The target is 2-hydroxy-6-oxo-6-(2'-aminophenyl)hexa-2,4-dienoic acid hydrolase from Actinomycetes.

Target sequence: MSAIKRDQINVGGLVTNFLSAGSPSAHPLVLLHDGAWGGSAEASWINVIPTLAERYRVIAPDLYGYGASSKMVQLDVAPYEFRLRQVAALLDALNLEDHPAHLVGNSFGGAMALRAATLPWFSWRVSTAVSISGTGGPYRTKEGLAALSHFDGSHADMLRVVRLLTGHFPAIDDHVEVRLRDACNPGHYRAVAAAGLATPFEGAPKRYDDYPRSLRTVRTPLALVSGRQDDLVEPDWAHRIAEHAPSCKVYGIDARHSPNISDPETTAALLLTILGELESGAATQDHTAPGTNR

Starting minibinder sequence: DELEEKLKFLIEIMNDKDDGEIIFRIPSKEYAQALFQRVSNPEGKYFIYYLKIVNFLLENDSDFKKLFSKEELKIIRKIIKKYL

Computed backbone of the complex, before any changes:
């Protein structure tokens, strides 16, 4: 049965809170939540996890700065990388370093999944990567960026934030309450607000970043899910990303930015279909069998 | 100016102890050396802000001091004592 468990690990003084479900022996699947105010594994994935856990070992962490995980800011500007190091540490603590995982993320979490496949120090951990409305950085609308850049702490403002992610859906009030609770966690506001301070001094060293061109060499099976009513990204973002990764598959869903929140049953069914198709493509690749003892 | 306001805001959120403990890190030697250069120039326009940031990191991030030599740390601590 797909009972959802809550656990924590502590690595180097940094706490990662996470949800888990499914057989410990099933293929690992990591779920990565959005980066909007009050985000968490629970807020994004609680209604998706039971379906996925019938097939996968589901692991859904609260990213640093969110939920019940440590409130950490890294000032040298790699918001994806330090959270991918968090994910790597979590997988190692679960004894999964030799078990490549599916990475599925929404928005910022989708960006993490895509970028994970481009990073040599992480990509060996990735069986497949699926991004729901996460571009990896480019093709985000100016209006969306501005609208999500602030949060005043009120219930009304959290409803505004949630409506940007989902529009209206039947359980929206319950979702708003979860996000508002997590947004009021000590340190959350500062951790999220500090992201805009990534280079706080003149003449700071610039980081080279050739994404999305870095996707050109990715061999990991990739899929993109585009919400047809998503106003936070450019309408053609998924096809423009896929131009850099020709084997990347593009799917549509009748939803806004976060269908995992607004349409969890439809999203879970679509994810099972996508992961099945990506697994079939990976299984047909010509991989020399591990060497038998001679 | 925009940089000054960003530096003031960063110092403000670093020092807000009533909103719980938050962890700040600079994992790059390049960034640590850039900060060292700034705090070594008392005539710099933003000197006092950089010095407050460096002082905070030395007291609150045990890995930050490992990015400096023993000699560099002595210099930084003397500057902190003189100006803070």
């Amino acid at each position: 049965m797909s009972a959802i468990k809550r656990d924590q690990i502590n690595v180097g003084g940094l706490v990662t809170n996470f949800l888990s479900a499914g057989s410990p022996s099933a293929h690992p699947l990591v779920l990565l939540h959005d980066g909007a105010w009050g985000g968490s594994a629970e807020a994004s994935w609680i209604n998706v996890i039971p379906t996925l856990a019938e097939r996968y070992r589901v692991i859904a962490p609260d990213l640093y700065g969110y939920g019940a995980s440590s409130k950490m800011v890294q000032l040298d500007v790699a918001p994806y990388e330090f959270r991918l190091r968090q994910v790597a540490a979590l997988l190692d603590a679960l004894n999964l370093e030799d078990h490549p995982a599916h990475l599925v993320g929404n928005s910022f979490g989708g960006a993490m999944a895509l970028r994970a496949a481009t990073l040599p120090w992480f990509s060996w951990r990735v069986s497949t990567a699926v991004s729901i409305s996460g571009t990896g950085g480019p093709y985000r609308t100016k209006e969306g960026l501005a609208a999500l850049s602030h949060f005043d702490g009120s219930h009304a403002d959290m409803l505004r934030v949630v409506r940007l992610l989902t529009g209206h859906f039947p359980a929206i009030d319950d979702h708003v309450e979860v996000r508002l609770r997590d947004a009021c966690n000590p340190g959350h506001y500062r951790a999220v607000a500090a992201a805009g301070l990534a280079t706080p001094f003149e003449g700071a060293p610039k980081r080279y970043d050739d994404y999305p061109r870095s996707l050109r060499t990715v061999r990991t099976p990739l899929a993109l899910v585009s919400g047809r009513q998503d106003d936070l990204v450019e309408p053609d973002w998924a096809h423009r990303i896929a131009e850099h990764a020709p084997s990347c598959k593009v799917y549509g869903i009748d939803a806004r930015h976060s269908p995992n929140i607004s349409d969890p049953e439809t999203t879970a069914a679509l994810l099972l279909t996508i992961l099945g198709e990506l697994e079939s493509g990976a299984a047909t690749q010509d991989h020399t069998a591990p060497g038998t003892n001679r | 100016d925009e940089l000054e306001e960003k530096l003031k805001f960063l110092i403000e959120i670093m020092n807000d102890k009533d909103d719980g403990e938050i962890i700040f890190r600079i994992p790059s030697k390049e960034y640590a050396q850039a900060l060292f250069q700034r705090v070594s120039n008392p005539e710099g326009k933003y000197f006092i802000y950089y010095l407050k940031i460096v002082n905070f990191l030395l007291e609150n991030d045990s890995d930050f001091k490992k990015l400096f030599s023993k000699e560099e740390l002595k210099i930084i601590r003397k500057i902190i004592k003189k100006y803070l």

Every structure and binding outcome here is a computed prediction, plausible but unmeasured.

## Position 28

Does p.Ser28Asn make this binder a better binder?

No, it is predicted to be about the same. Serine and asparagine, both small and polar, each rest against target Asp76 from this binder loop. The starting design remains the baseline.

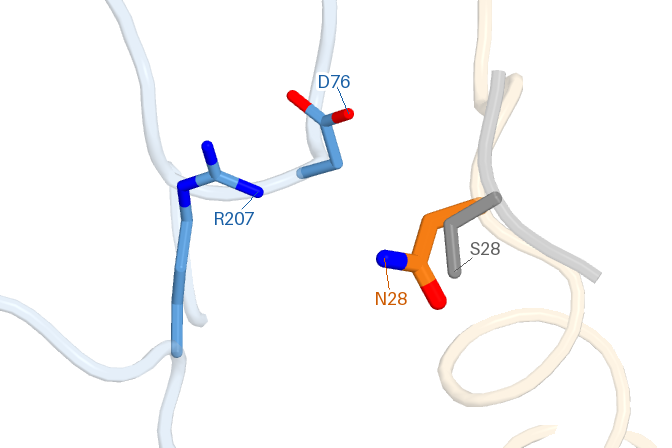
The p.Ser28Asn site with target Asp76 and Arg207, showing the old side chain in gray, the new in orange and target residues in blue. Each close-up shows one of several predicted models, with close polar atoms joined by dashes; only those that persist from model to model count as bonds in the text.

## Positions 7, 9 and 21

After p.Leu7Ile/p.Phe9Met/p.Glu21Trp, how well does this binder bind?

Less well than before, the prediction suggests, so the baseline stays. In the binder's first helix, Leu7 meets target Pro200 and Phe9 covers target Ala193 and Leu197, while loop residue Glu21 only grazes target Lys71 and Arg190. The variant cannot be placed reliably on the target, and no single mutation can be blamed.

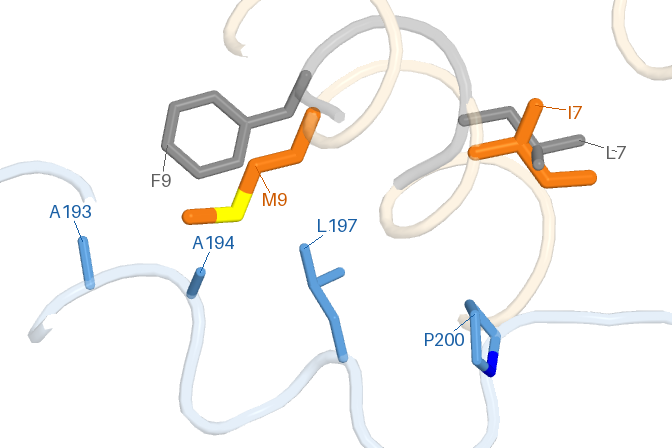
Mutations p.Leu7Ile/p.Phe9Met with target Ala193, Ala194, Leu197 and Pro200.

## Position 13

How does the p.Ile13Val variant fare against the target compared with the baseline?

It fares about equally in the prediction and is not kept. This first-helix residue retains its backbone hydrogen bond and packing with target Arg190. Valine, one carbon smaller, no longer reaches target Ala194, apparently at little cost.

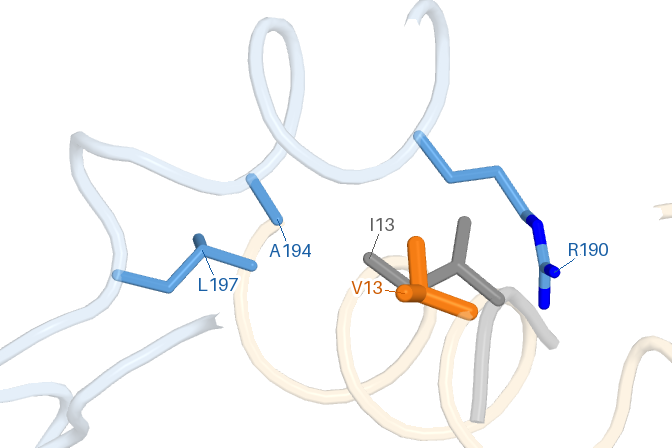
Mutation p.Ile13Val with target Arg190, Ala194 and Leu197.

## Positions 6, 7 and 10

What is the binding consequence of p.Lys6Gly/p.Leu7Arg/p.Leu10Ser?

Reduced predicted binding, leaving the baseline unchanged. Binder Lys6, Leu7 and Leu10 together cover a nonpolar patch formed by target Leu75, Leu197 and Pro200. The variant has no dependable modelled placement. Lost hydrophobic packing and a helix loosened by glycine are plausible causes, but their effects cannot be separated.

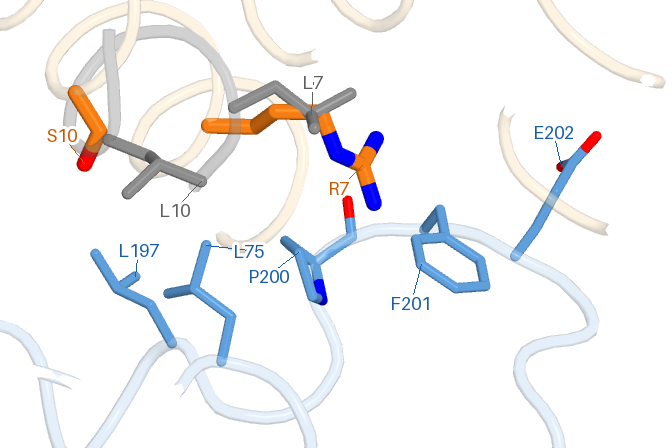
Mutations p.Leu7Arg/p.Leu10Ser, overlaid on the baseline pose, with target Leu75, Leu197, Pro200 and Phe201.

## Position 7

Would the p.Leu7Tyr variant be preferred over the baseline for engaging the target?

No, the baseline is expected to bind better and is retained. Binder Leu7 lies against target Pro200, whereas with tyrosine the bound arrangement is uncertain. A bulky ring with a polar tip may fit this spot poorly.

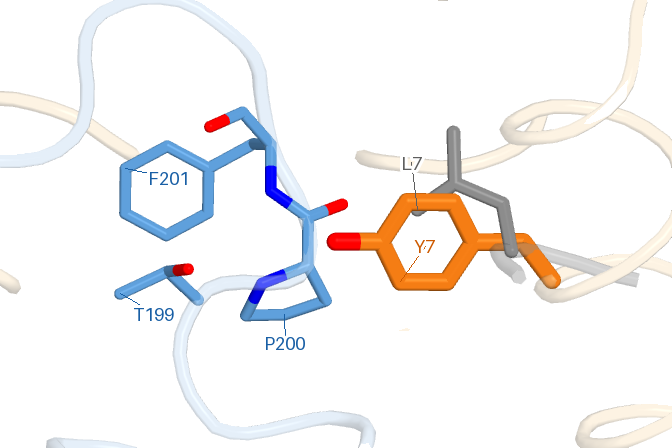
Mutation p.Leu7Tyr, overlaid on the baseline pose, with target Thr199, Pro200 and Phe201.

## Position 13 again

Does binding rise after p.Ile13Leu?

Yes, predicted binding rises sharply, and this variant becomes the baseline. Leucine keeps the contacts with target Arg190 and Ala194 and adds Ala193, although binder Asp19 loses a backbone hydrogen bond to target Arg190. Leucine branches farther from the backbone than isoleucine or valine, which probably suits both the binder's helix and the shallow alanine surface opposite.

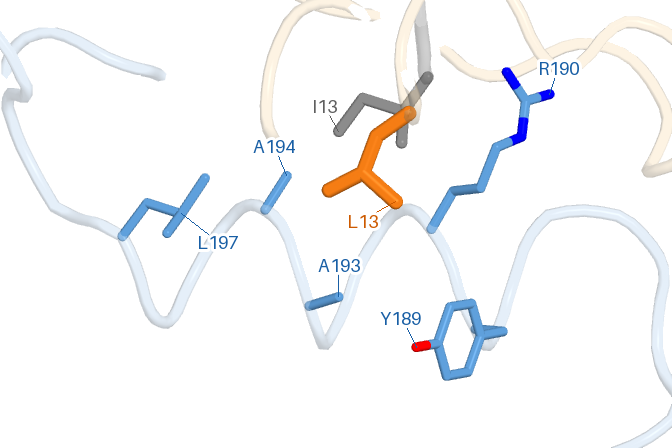
Mutation p.Ile13Leu with target Arg190, Ala193, Ala194 and Leu197.

## Position 22

Does p.Ile22Gln make this binder a better binder?

No, a far worse one by prediction, so it is dropped. From a binder loop, Ile22 touches target Lys71, Arg190 and Ala191, while glutamine holds only Arg190. Other packing disappears too, including that of binder Leu13 on target Ala193. A polar amide seems ill suited to a site lined by alanine and the carbon stems of charged residues.

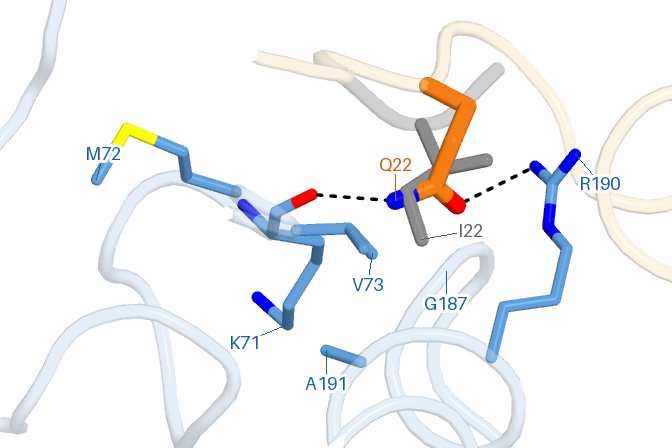
Mutation p.Ile22Gln with target Lys71, Arg190 and Ala191.

## Position 22 again

After p.Ile22Val, how well does this binder bind?

Probably better than before, as modelled, and Val22 joins Leu13 in the baseline. Valine preserves the packing on target Lys71, Arg190 and Ala191 and adds Gly187. Target Arg190 gains a backbone hydrogen bond with binder Met14 but loses its salt bridge with binder Asp19. Taken with the glutamine result, this suggests a snug site for a compact nonpolar group.

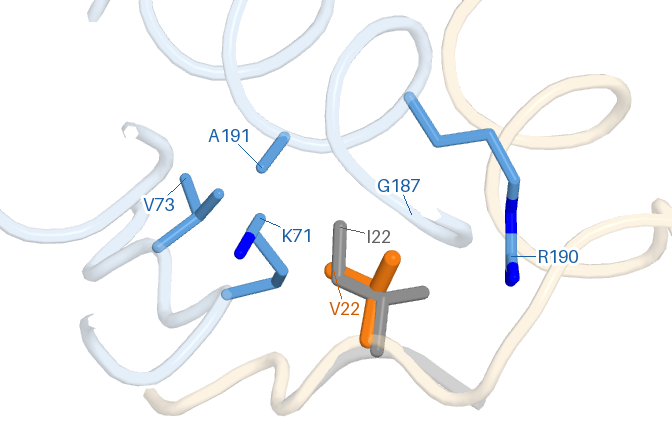
Mutation p.Ile22Val with target Lys71, Gly187, Arg190 and Ala191.

## Positions 19, 26 and 31

How does p.Asp19Gln/p.Ile26Arg/p.Tyr31Lys fare compared with the baseline?

It is predicted to fare worse and is set aside. Binder residue 19 still engages target Gly187 and Arg190. Binder residue 26 trades packing on target Leu75, Asp76 and Phe201 for a backbone hydrogen bond to Gln74. In the binder's second helix, Lys31 forms a salt bridge with target Asp76 but lacks tyrosine's contacts with target Thr199, Phe201 and Ala204. The combined loss of packing may outweigh the new polar bonds.

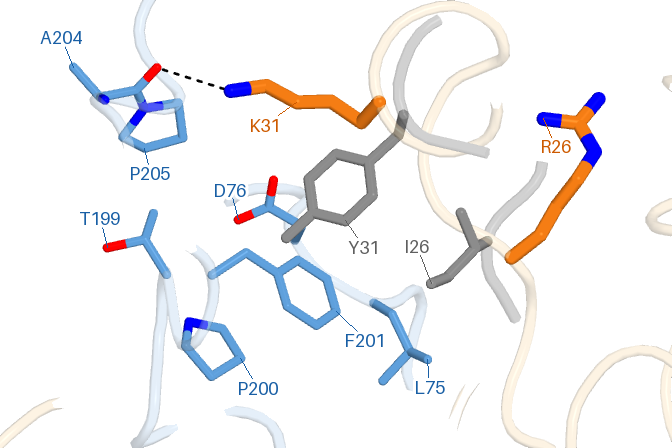
Mutations p.Ile26Arg/p.Tyr31Lys with target Leu75, Asp76, Phe201 and Pro205.

## Positions 25, 31 and 50

What does p.Arg25Lys/p.Tyr31Ile/p.Tyr50His mean for binding?

Enhanced predicted binding, and all three mutations enter the baseline. On the binder's strand, Lys25 keeps the backbone pairing with target Val73 and Leu75, and touches target Gln74 in place of Leu14. Binder Ile31, unlike lysine, stays against target Phe201, and swaps target Thr199 for Pro205. In the binder's third helix, His50 preserves tyrosine's contacts and adds packing on target Glu202. Binder Leu10 now reaches target Phe201 too, suggesting a closer fit around that ring, though no one mutation can take the credit.

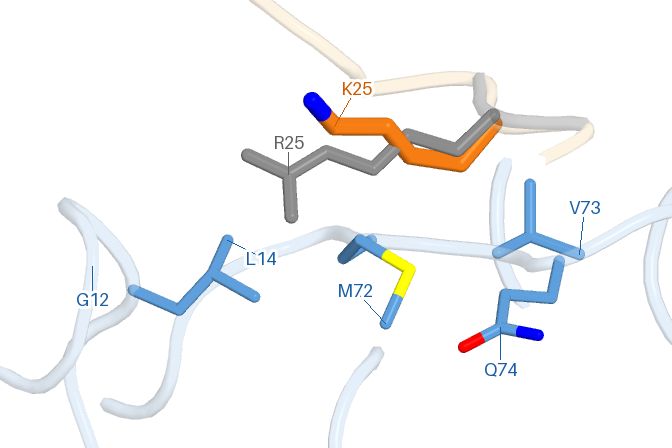
Mutation p.Arg25Lys with target Leu14, Met72, Val73 and Gln74.

## Position 35

Would p.Leu35Lys be preferred over the baseline?

No, the baseline is predicted to bind far better, and it stands. Leu35, in the binder's second helix, presses against target Phe201. The lysine variant yields no trustworthy complex, possibly because burying a charge in this hydrophobic cluster is costly.

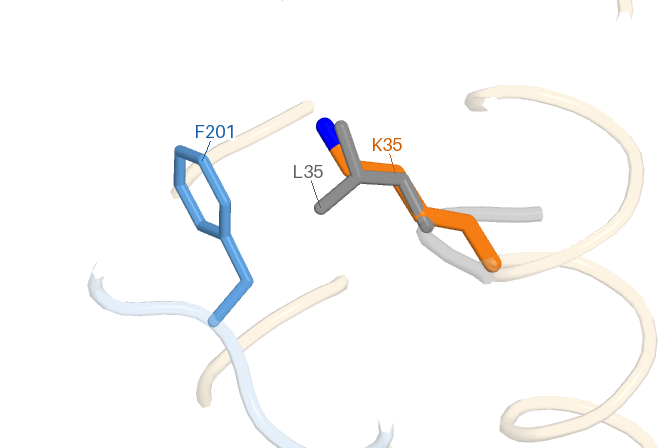
Mutation p.Leu35Lys, overlaid on the baseline pose, with target Phe201.

## Position 7 again

Does binding rise after p.Leu7Phe?

No, computed binding falls, so leucine stays. Binder Leu7 now only brushes target Pro200 and Phe201, and phenylalanine packs against both. However, binder Leu3, Lys6 and Leu10 lose contact with target Glu202, Pro200 and Phe201, respectively. The ring may crowd its neighbors off the target, which would also fit the tyrosine result.

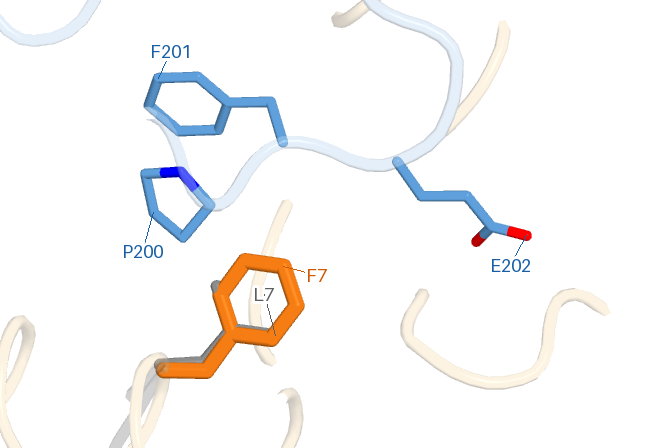
Mutation p.Leu7Phe with target Pro200, Phe201 and Glu202.

## Position 27

Does p.Pro27Lys make this binder a better binder?

No, the prediction is essentially unchanged, and proline is kept. Lysine in this binder loop still meets target Gln74 and adds a backbone hydrogen bond to target Asp76. Meanwhile, binder Arg38 loses its hydrogen bond to the backbone of target Glu202, so gains and losses may cancel.

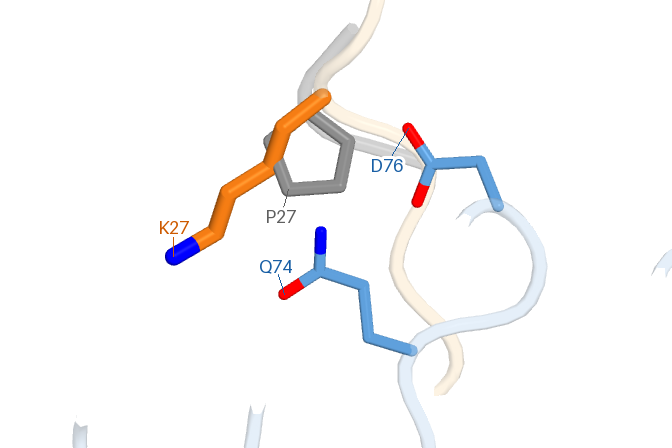
Mutation p.Pro27Lys with target Gln74 and Asp76.

## Position 26

After p.Ile26Arg alone, how well does this binder bind?

It is expected to bind less well, and the baseline holds. Ile26, just past the binder's strand, nestles against target Leu75, Asp76 and Phe201, whereas arginine finds no lasting contact. Binder Lys25 also loses its backbone pairing with target Leu75. Isoleucine probably anchors the strand's end on this largely nonpolar patch.

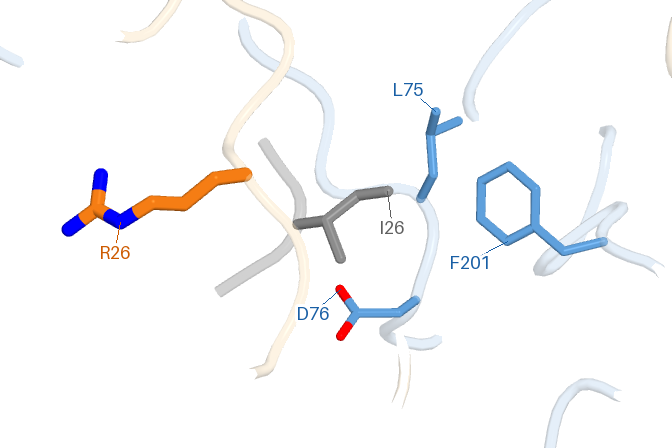
Mutation p.Ile26Arg with target Leu75, Asp76 and Phe201.

## What the target wants

The best design carries p.Ile13Leu/p.Ile22Val/p.Arg25Lys/p.Tyr31Ile/p.Tyr50His. It is predicted to bind far better than the start, with a confidently modelled interface.

Its sequence: DELEEKLKFLIELMNDKDDGEVIFKIPSKEIAQALFQRVSNPEGKYFIYHLKIVNFLLENDSDFKKLFSKEELKIIRKIIKKYL

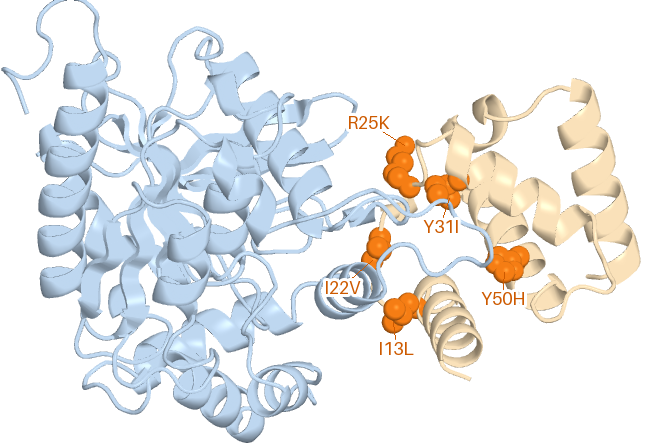
The whole final complex, with the target pale blue, the binder pale orange and side chains that differ from the start as orange spheres.

The predictions favor a binder that pairs its strand, through Ile23 and Lys25, with the backbone of target Lys71, Val73 and Leu75. Against the target helix around Arg190, they favor leucine at binder position 13 and compact valine at 22. Around target Phe201, they favor aliphatic side chains at binder positions 26 and 35, accompanied by Leu10, Ile31 and His50. The choices at 25, 31 and 50 are supported only as a set.

The predictions tolerate the polar substitutions tried at binder positions 27 and 28. They disfavor aromatic rings at 7, a polar amide at 22, and positive charge in place of hydrophobic packing at 26 or 35.